# Antibody substitutions against sporulation initiation phosphotransferase F

The target was sporulation initiation phosphotransferase F from Myxococcales, or possibly one domain of it.

Target sequence: MKVLIADDEPRIAKSLARIIESYGYEPTLARDGLEAWELFAEDPQIWGLVITDIRMPKLDGVALVKRIRACGSDIRVVFISGHGEVPDVEGVAPAMFLAKPFRRAQLLDALNGI

Starting Fv, with heavy (HC) and light (LC) chains each numbered sequentially: VH: QVQLQESGPGLVAPSQSLSITCTVSGFSLSDYGMNWVRQPPGKGLEWLGMIFRSGNTHYNSALKSRLSISKDNSKSQVFLKMNSLHTDDTARYYCARNERNLIAYWGQGTTLTVSS VL: DIVLTQSPASLSASVGETVTITCRASGNLYGTVAWYQQKQGKSPQLLVYSTYYLEDGVPSRFSGSGSGTQYSLKINSLQPEDFGSYYCQHNLVFPRTFGGGTKLEIK

Structure prediction before any mutation:
Amino acid sequence: MKVLIADDEPRIAKSLARIIESYGYEPTLARDGLEAWELFAEDPQIWGLVITDIRMPKLDGVALVKRIRACGSDIRVVFISGHGEVPDVEGVAPAMFLAKPFRRAQLLDALNGI
Amino acid sequence: QVQLQESGPGLVAPSQSLSITCTVSGFSLSDYGMNWVRQPPGKGLEWLGMIFRSGNTHYNSALKSRLSISKDNSKSQVFLKMNSLHTDDTARYYCARNERNLIAYWGQGTTLTVSS
Amino acid sequence: DIVLTQSPASLSASVGETVTITCRASGNLYGTVAWYQQKQGKSPQLLVYSTYYLEDGVPSRFSGSGSGTQYSLKINSLQPEDFGSYYCQHNLVFPRTFGGGTKLEIK
């Protein structure tokens, strides 16, 4: 399964990629929401999951997912939220939230609930 | 160096079919999608369609029944075919590389005149 | 299909002036708007993508803005090389569509 990971923090992005790879999935990293949108929109049907940070440069995670929903995709989304972040996310369902810091097991629970 | 060159018949009679070839170099069609855009004389740009790296296609809704886009990766060629030509199909036809879901690298275009 | 209505259709301006071209969409574009410049006798060139971002090599006197259904291209301190036609385009869904264009002429 191809997984798009959008996070502007390299340490977190690499950690997510390792976990995704260990489950036999194929991660693709994007450094911000605009890069993630460009990768997604090039061929929307190849993706099985989007994992995105909420705060990112150029295009934030909520704006990214709103574009994805506007083009007709119901792909499952996991938001990675920082401390105190409470997104007002009308129009982004279906979506799950995973608070930072998170453990490997919490990410697994989010993936299994898809 | 990225290059795109369109070639076509130049002049075609109404009701006939068009085939325009876009020959590319400096990149692989297995790595990039391609767009077709036309521009009638003195008028604006009209998106005709595109072909993804995978070979999947999308077309302009008004022209879909008359258009076909295909490619041959081994020959580095993309093809635009259009049936049932009308004088309103007179235009400059461009191929262009899809880049970040945008139309970033354009050929010089080739002119098609549809006239008796 | 999303229809893009571009205004004005033509515009005369002097070197050094600031001009604004607008693009109205028939539906929310979520910022997926690009702007192209076409000089007479030439192929179009990408200027701006995702509403705000300049393609490499595009001068900073160009800027894009907008949201929802309303988008604009602004050219500050117009230069002789800026005269030509300008097109907005969306890349949210298929089919892609262009605005009708704006011809920018030297006064």

All structures and changes in binding described here were predicted by computation, not measured.

## Trial 1: HC Glu99

Histidine went in place of HC Glu99, a CDR-H3 residue with no steady target contact. Predicted binding was stronger, and this design became the incumbent. His99 made no steady contact either, so the benefit may have come from removing a negative charge near the target's acidic Glu38, Glu42 and Asp43.

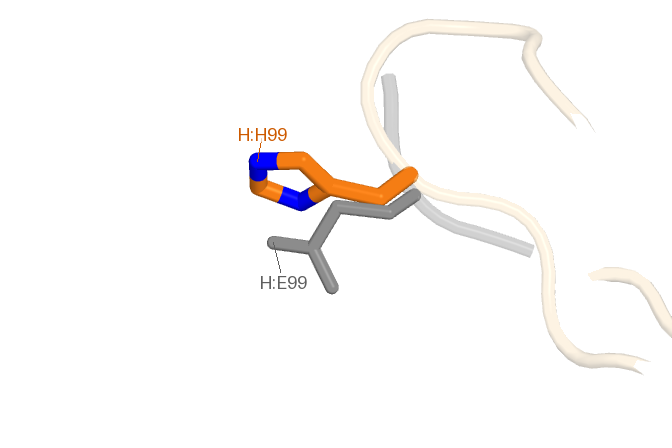
HC Glu99 to histidine, with no target residue near enough to draw; close-ups show old side chains gray, new ones orange and target residues blue. Dashes in these pictures mark polar contacts in a single prediction; some don't hold up in repeat predictions, and the text doesn't count them.

## Trial 2: HC Phe52

In CDR-H2, HC Phe52 lay against target Glu42 and Asp43. With tyrosine in its place, computed binding hardly moved, and phenylalanine stayed. Tyr52 also reached target Pro44, but LC Tyr49 lost contact with target Leu34, perhaps cancelling any gain.

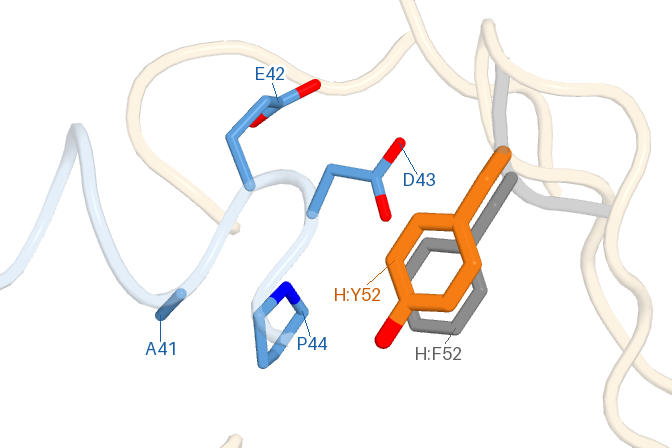
HC Phe52 to tyrosine, with target Ala41, Glu42, Asp43 and Pro44.

## Trial 3: LC Val93

Lysine was tried in place of LC Val93, which touched target Cys71 from CDR-L3. The modelled interaction got stronger, and the substitution was kept. Lys93 touched the same cysteine and formed no salt bridge. Its long aliphatic stem may have preserved the packing while leaving a charged tip in solvent.

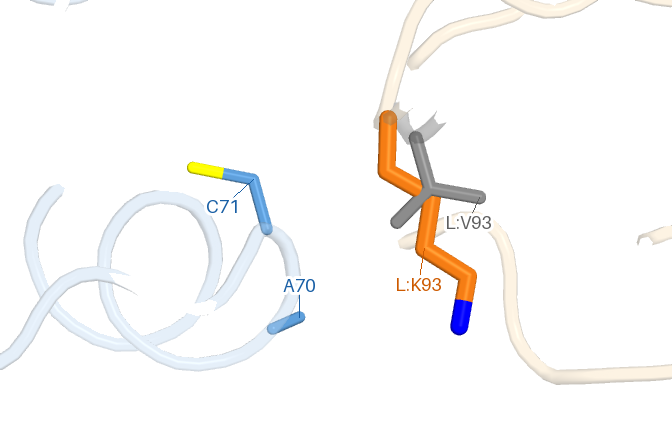
LC Val93 to lysine, with target Ala70 and Cys71.

## Trial 4: LC Gly31

LC Gly31, in CDR-L1, only grazed target Arg67. Glutamate in its place left predicted binding about level and was not adopted. Despite its opposite charge, Glu31 made no salt bridge with the arginine. LC Tyr30 and LC Leu92 gained packing against Arg67, while LC Ser50 lost its hydrogen bond to it.

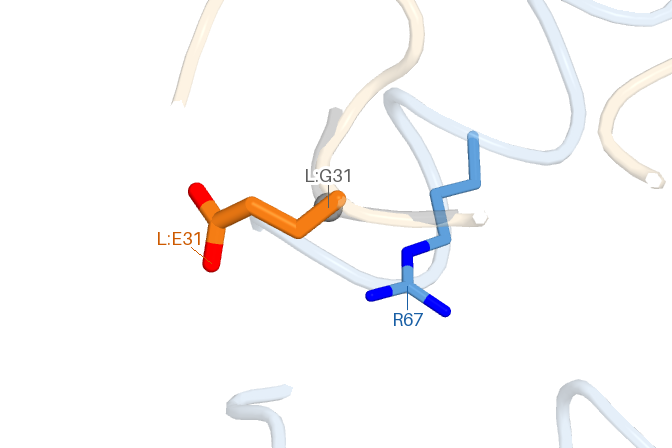
LC Gly31 to glutamate, with target Arg67.

## Trial 5: HC Asn101

HC Asn101 of CDR-H3 rested on target Ala41 and shared a backbone hydrogen bond with target Glu42. Isoleucine in its place made little difference to the modelled interaction, so the incumbent stood. Ile101 covered target Trp37, Glu38, Ala41 and Glu42, and LC Arg96 gained a hydrogen bond to the Ala41 backbone. However, the bond to Glu42 disappeared, as did a contact between HC Phe52 and target Pro44, suggesting an even trade.

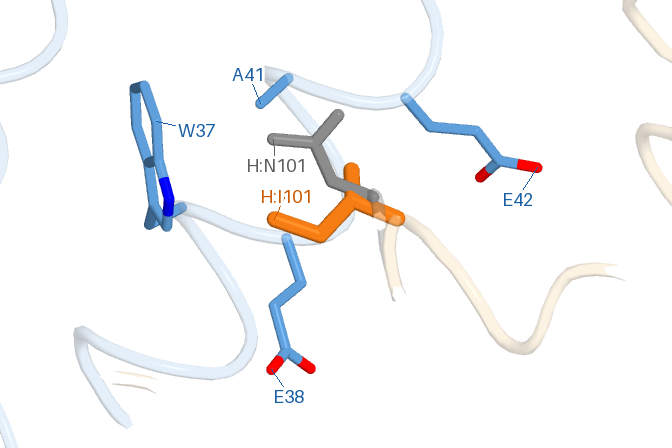
HC Asn101 to isoleucine, with target Trp37, Glu38, Ala41 and Glu42.

## Trial 6: LC Gly31

Next came leucine in place of LC Gly31, the residue skimming target Arg67. Computed binding went down, and glycine remained. Leu31 scarcely met the arginine; LC Tyr30 gained packing there, and LC Ser50 again lost its hydrogen bond. Glutamate had broken that bond too, so the difference may be that an acid sat more comfortably beside arginine than a hydrocarbon did.

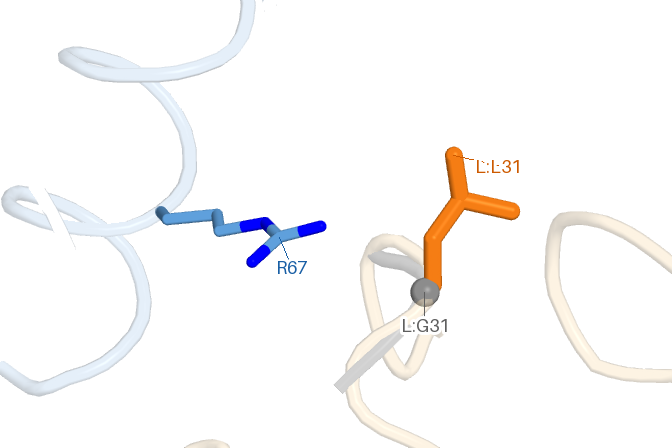
LC Gly31 to leucine, with target Arg67.

## Trial 7: HC Phe52

Arginine was put in place of HC Phe52, whose ring spanned target Glu42, Asp43 and Pro44 in the incumbent. Predicted binding was essentially unchanged, and the ring was retained. Arg52 formed a salt bridge with Asp43 but left the other two residues, apparently exchanging broad packing for an ion pair of similar worth.

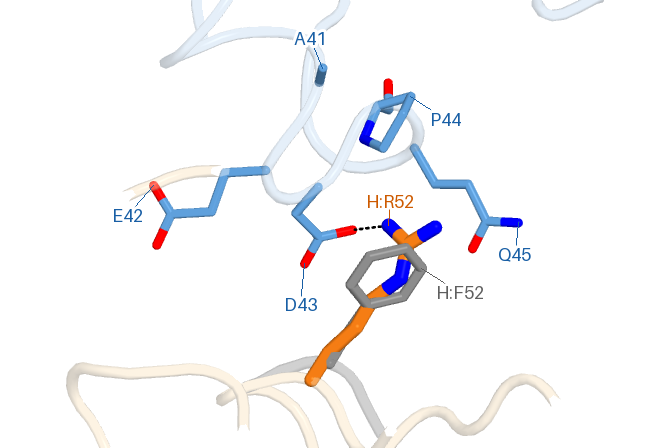
HC Phe52 to arginine, with target Ala41, Glu42, Asp43, Pro44 and Gln45.

## Trial 8: LC Tyr30

LC Tyr30, in CDR-L1, lay along the target helix at Lys66 and Ala70, with a backbone hydrogen bond to Arg67. Arginine in its place was predicted to destabilize the complex severely and was dropped. The variant could not be placed reliably on the target, so its contacts were unknown. Repulsion from Lys66 and Arg67 was a plausible cause.

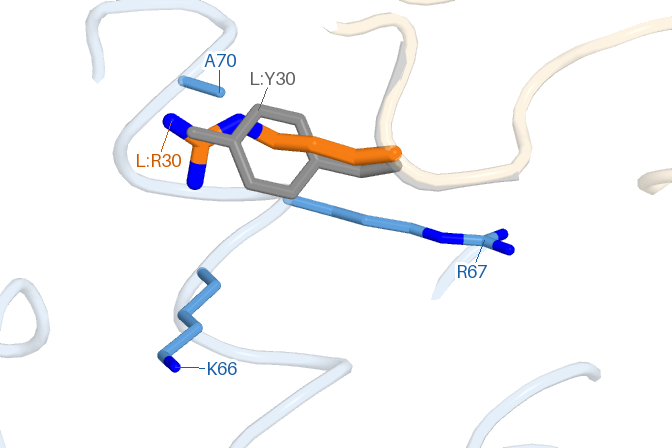
LC Tyr30 to arginine, laid onto the earlier design's pose, with target Lys66, Arg67 and Ala70.

## Trial 9: LC Tyr30

This trial put isoleucine in place of the same LC Tyr30, on target Lys66 and Ala70. The modelled interaction got much weaker, and tyrosine stayed. Ile30 kept the backbone hydrogen bond and leaned on target Lys66 and Arg67, but no longer reached Ala70. Its β-branched shape may have suited the loop poorly.

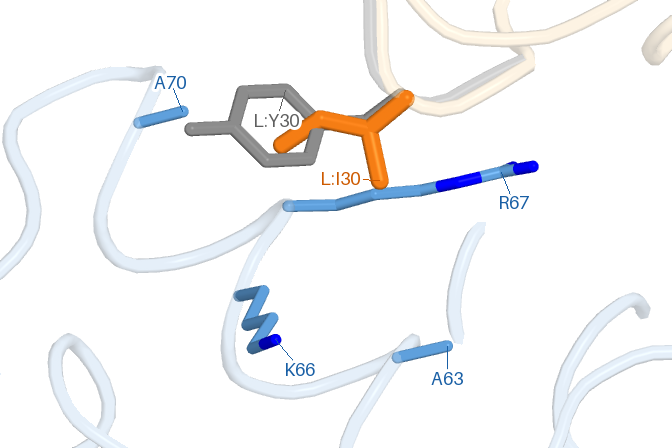
LC Tyr30 to isoleucine, with target Ala63, Lys66, Arg67 and Ala70.

## Trial 10: HC Arg53

HC Arg53, in CDR-H2, brushed target Asp43 and Ile46. Lysine in its place was predicted to stabilize the complex and joined the incumbent. Lys53 made only a glancing contact with Asp43, which did not explain the gain. Possibly a slimmer cation fitted more easily beside the acidic loop.

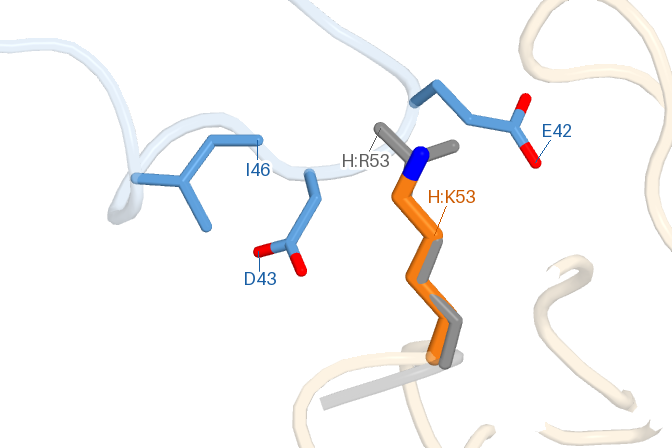
HC Arg53 to lysine, with target Glu42, Asp43 and Ile46.

## Trial 11: HC Lys53

Tyrosine then went in place of HC Lys53, at the edge of target Asp43. Computed binding fell sharply, so lysine was retained. Tyr53 actually made more contact, lying against target Glu42 and Asp43, but a neutral ring was probably a poor replacement for a positive charge beside two carboxylates.

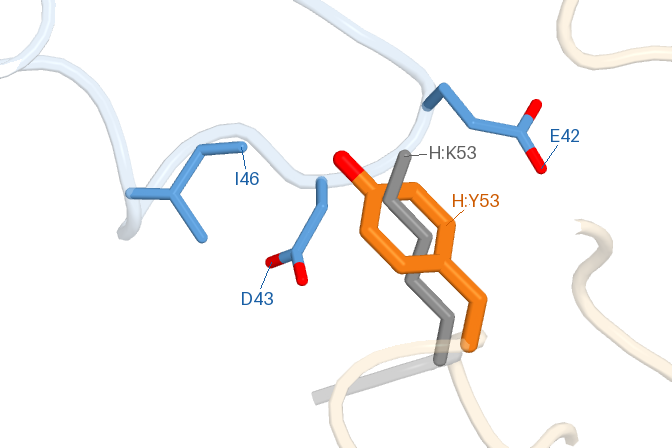
HC Lys53 to tyrosine, with target Glu42, Asp43 and Ile46.

## Trial 12: LC Lys93

LC Lys93 rested against target Cys71. With isoleucine in its place, predicted binding was weaker, and the incumbent held. Ile93 touched the same cysteine, so contacts alone gave no explanation. Both valine and isoleucine had now trailed lysine, suggesting a preference for positive charge or an unbranched chain.

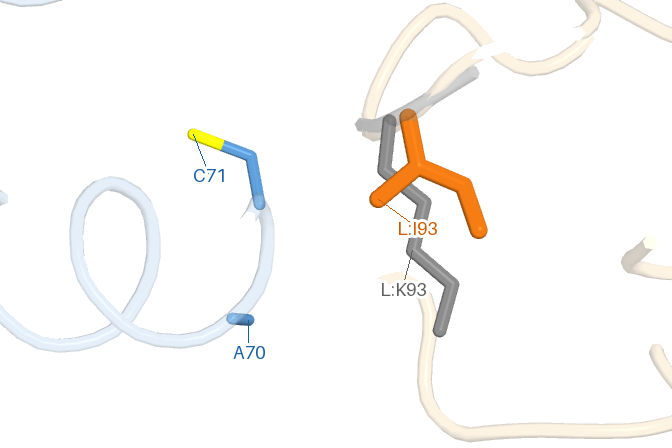
LC Lys93 to isoleucine, with target Ala70 and Cys71.

## Trial 13: LC Tyr30

Leucine was tried in place of LC Tyr30, which still covered target Lys66 and Ala70. The modelled interaction stayed about as strong, and tyrosine was kept. Leu30 made the same contacts as isoleucine had, including the backbone hydrogen bond, while LC Ser50 picked up target Leu34. Neither the ring nor the Ala70 contact therefore seemed essential, and the two isomers probably differed because leucine branches farther from the backbone.

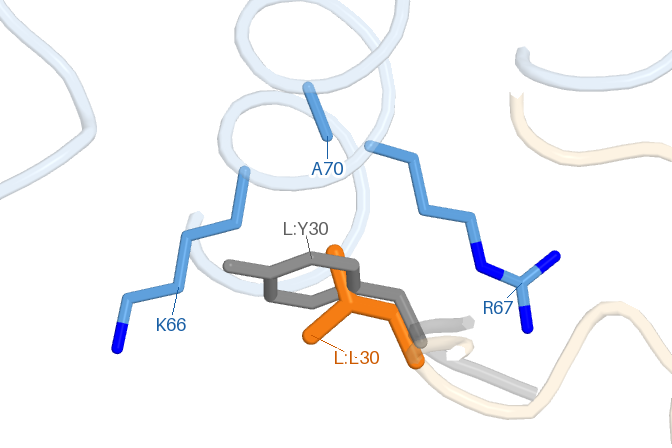
LC Tyr30 to leucine, with target Lys66, Arg67 and Ala70.

## Trial 14: HC Asn56

HC Asn56 of CDR-H2 hydrogen-bonded to target Gln45. Serine in its place left computed binding much as before and was not carried forward. Ser56 bonded to the same glutamine, so either small polar side chain seemed adequate.

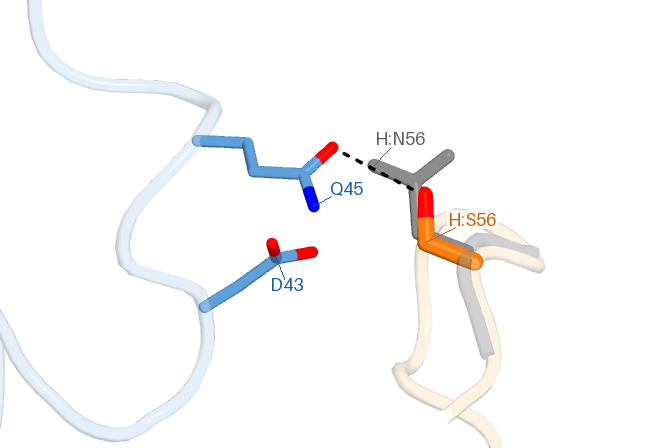
HC Asn56 to serine, with target Asp43 and Gln45.

## Trial 15: HC His99

Asparagine went in place of HC His99, which by now lightly touched target Glu42. Predicted binding held steady, and histidine remained. Asn99 had no persistent target contact, though LC Ser50 gained one with target Leu34. This supported the idea that losing the original glutamate mattered more than gaining an imidazole.

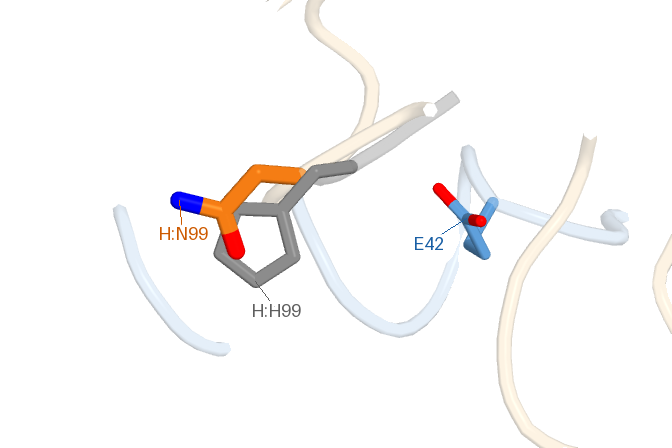
HC His99 to asparagine, with target Glu42.

## Trial 16: LC Phe94

Proline was put in place of LC Phe94, a CDR-L3 residue without steady target contact. Computed binding went up, making this the new incumbent. Pro94 also stayed off the target, but the heavy chain engaged more closely: HC Gly33 gained a backbone hydrogen bond to target Glu42, HC Asn98 met that same residue, and HC Lys53 settled against target Asp43. Proline may have stiffened CDR-L3, or removing the ring may have let the neighbouring HC loops shift.

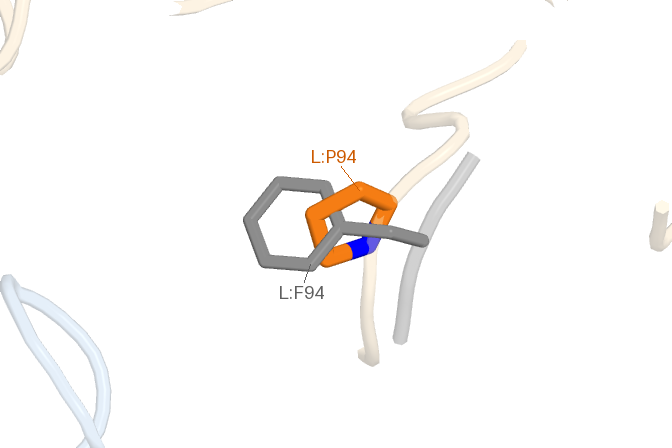
LC Phe94 to proline, with no target residue near enough to draw.

## What the predictions favored

The best design carried HC His99, HC Lys53, LC Lys93 and LC Pro94. Its predicted binding was far stronger than that of the starting Fv, and its interface was modelled with confidence.

Final sequence: VH: QVQLQESGPGLVAPSQSLSITCTVSGFSLSDYGMNWVRQPPGKGLEWLGMIFKSGNTHYNSALKSRLSISKDNSKSQVFLKMNSLHTDDTARYYCARNHRNLIAYWGQGTTLTVSS VL: DIVLTQSPASLSASVGETVTITCRASGNLYGTVAWYQQKQGKSPQLLVYSTYYLEDGVPSRFSGSGSGTQYSLKINSLQPEDFGSYYCQHNLKPPRTFGGGTKLEIK

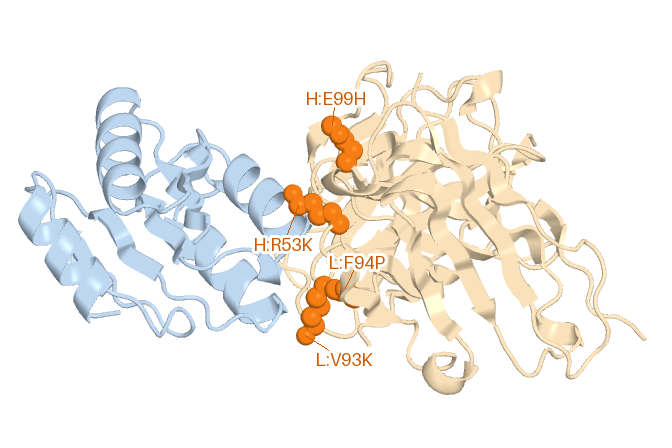
The final complex, with the target pale blue, the binder pale orange and side chains that differ from the start as orange spheres.

The heavy chain held the target's acidic stretch. HC Arg100 formed a salt bridge with target Glu38, HC Gly33 and HC Asn101 made backbone hydrogen bonds with target Glu42, and HC Ser54 bonded to target Asp43. Here the predictions favored lysine at HC 53 and a non-acidic residue at HC 99. They accepted an aromatic ring or arginine at HC 52, and a small hydrogen-bonding side chain at HC 56, facing target Gln45.

The light chain covered the helical surface, with LC Tyr30 on target Lys66 and Ala70, LC Thr32 on target Trp37 and Arg67, LC Tyr53 on target Leu34, and LC Leu92 on Ala70. The predictions favored tyrosine or leucine at LC 30, glycine or glutamate at LC 31, lysine at LC 93 beside target Cys71, and proline at LC 94.

They argued most strongly against arginine or isoleucine at LC 30 and tyrosine at HC 53, and also against leucine at LC 31 and β-branched hydrophobes at LC 93. Extra contact alone was a poor guide: the predicted gains came at the rim or just behind it, from residues that themselves touched the target little or not at all.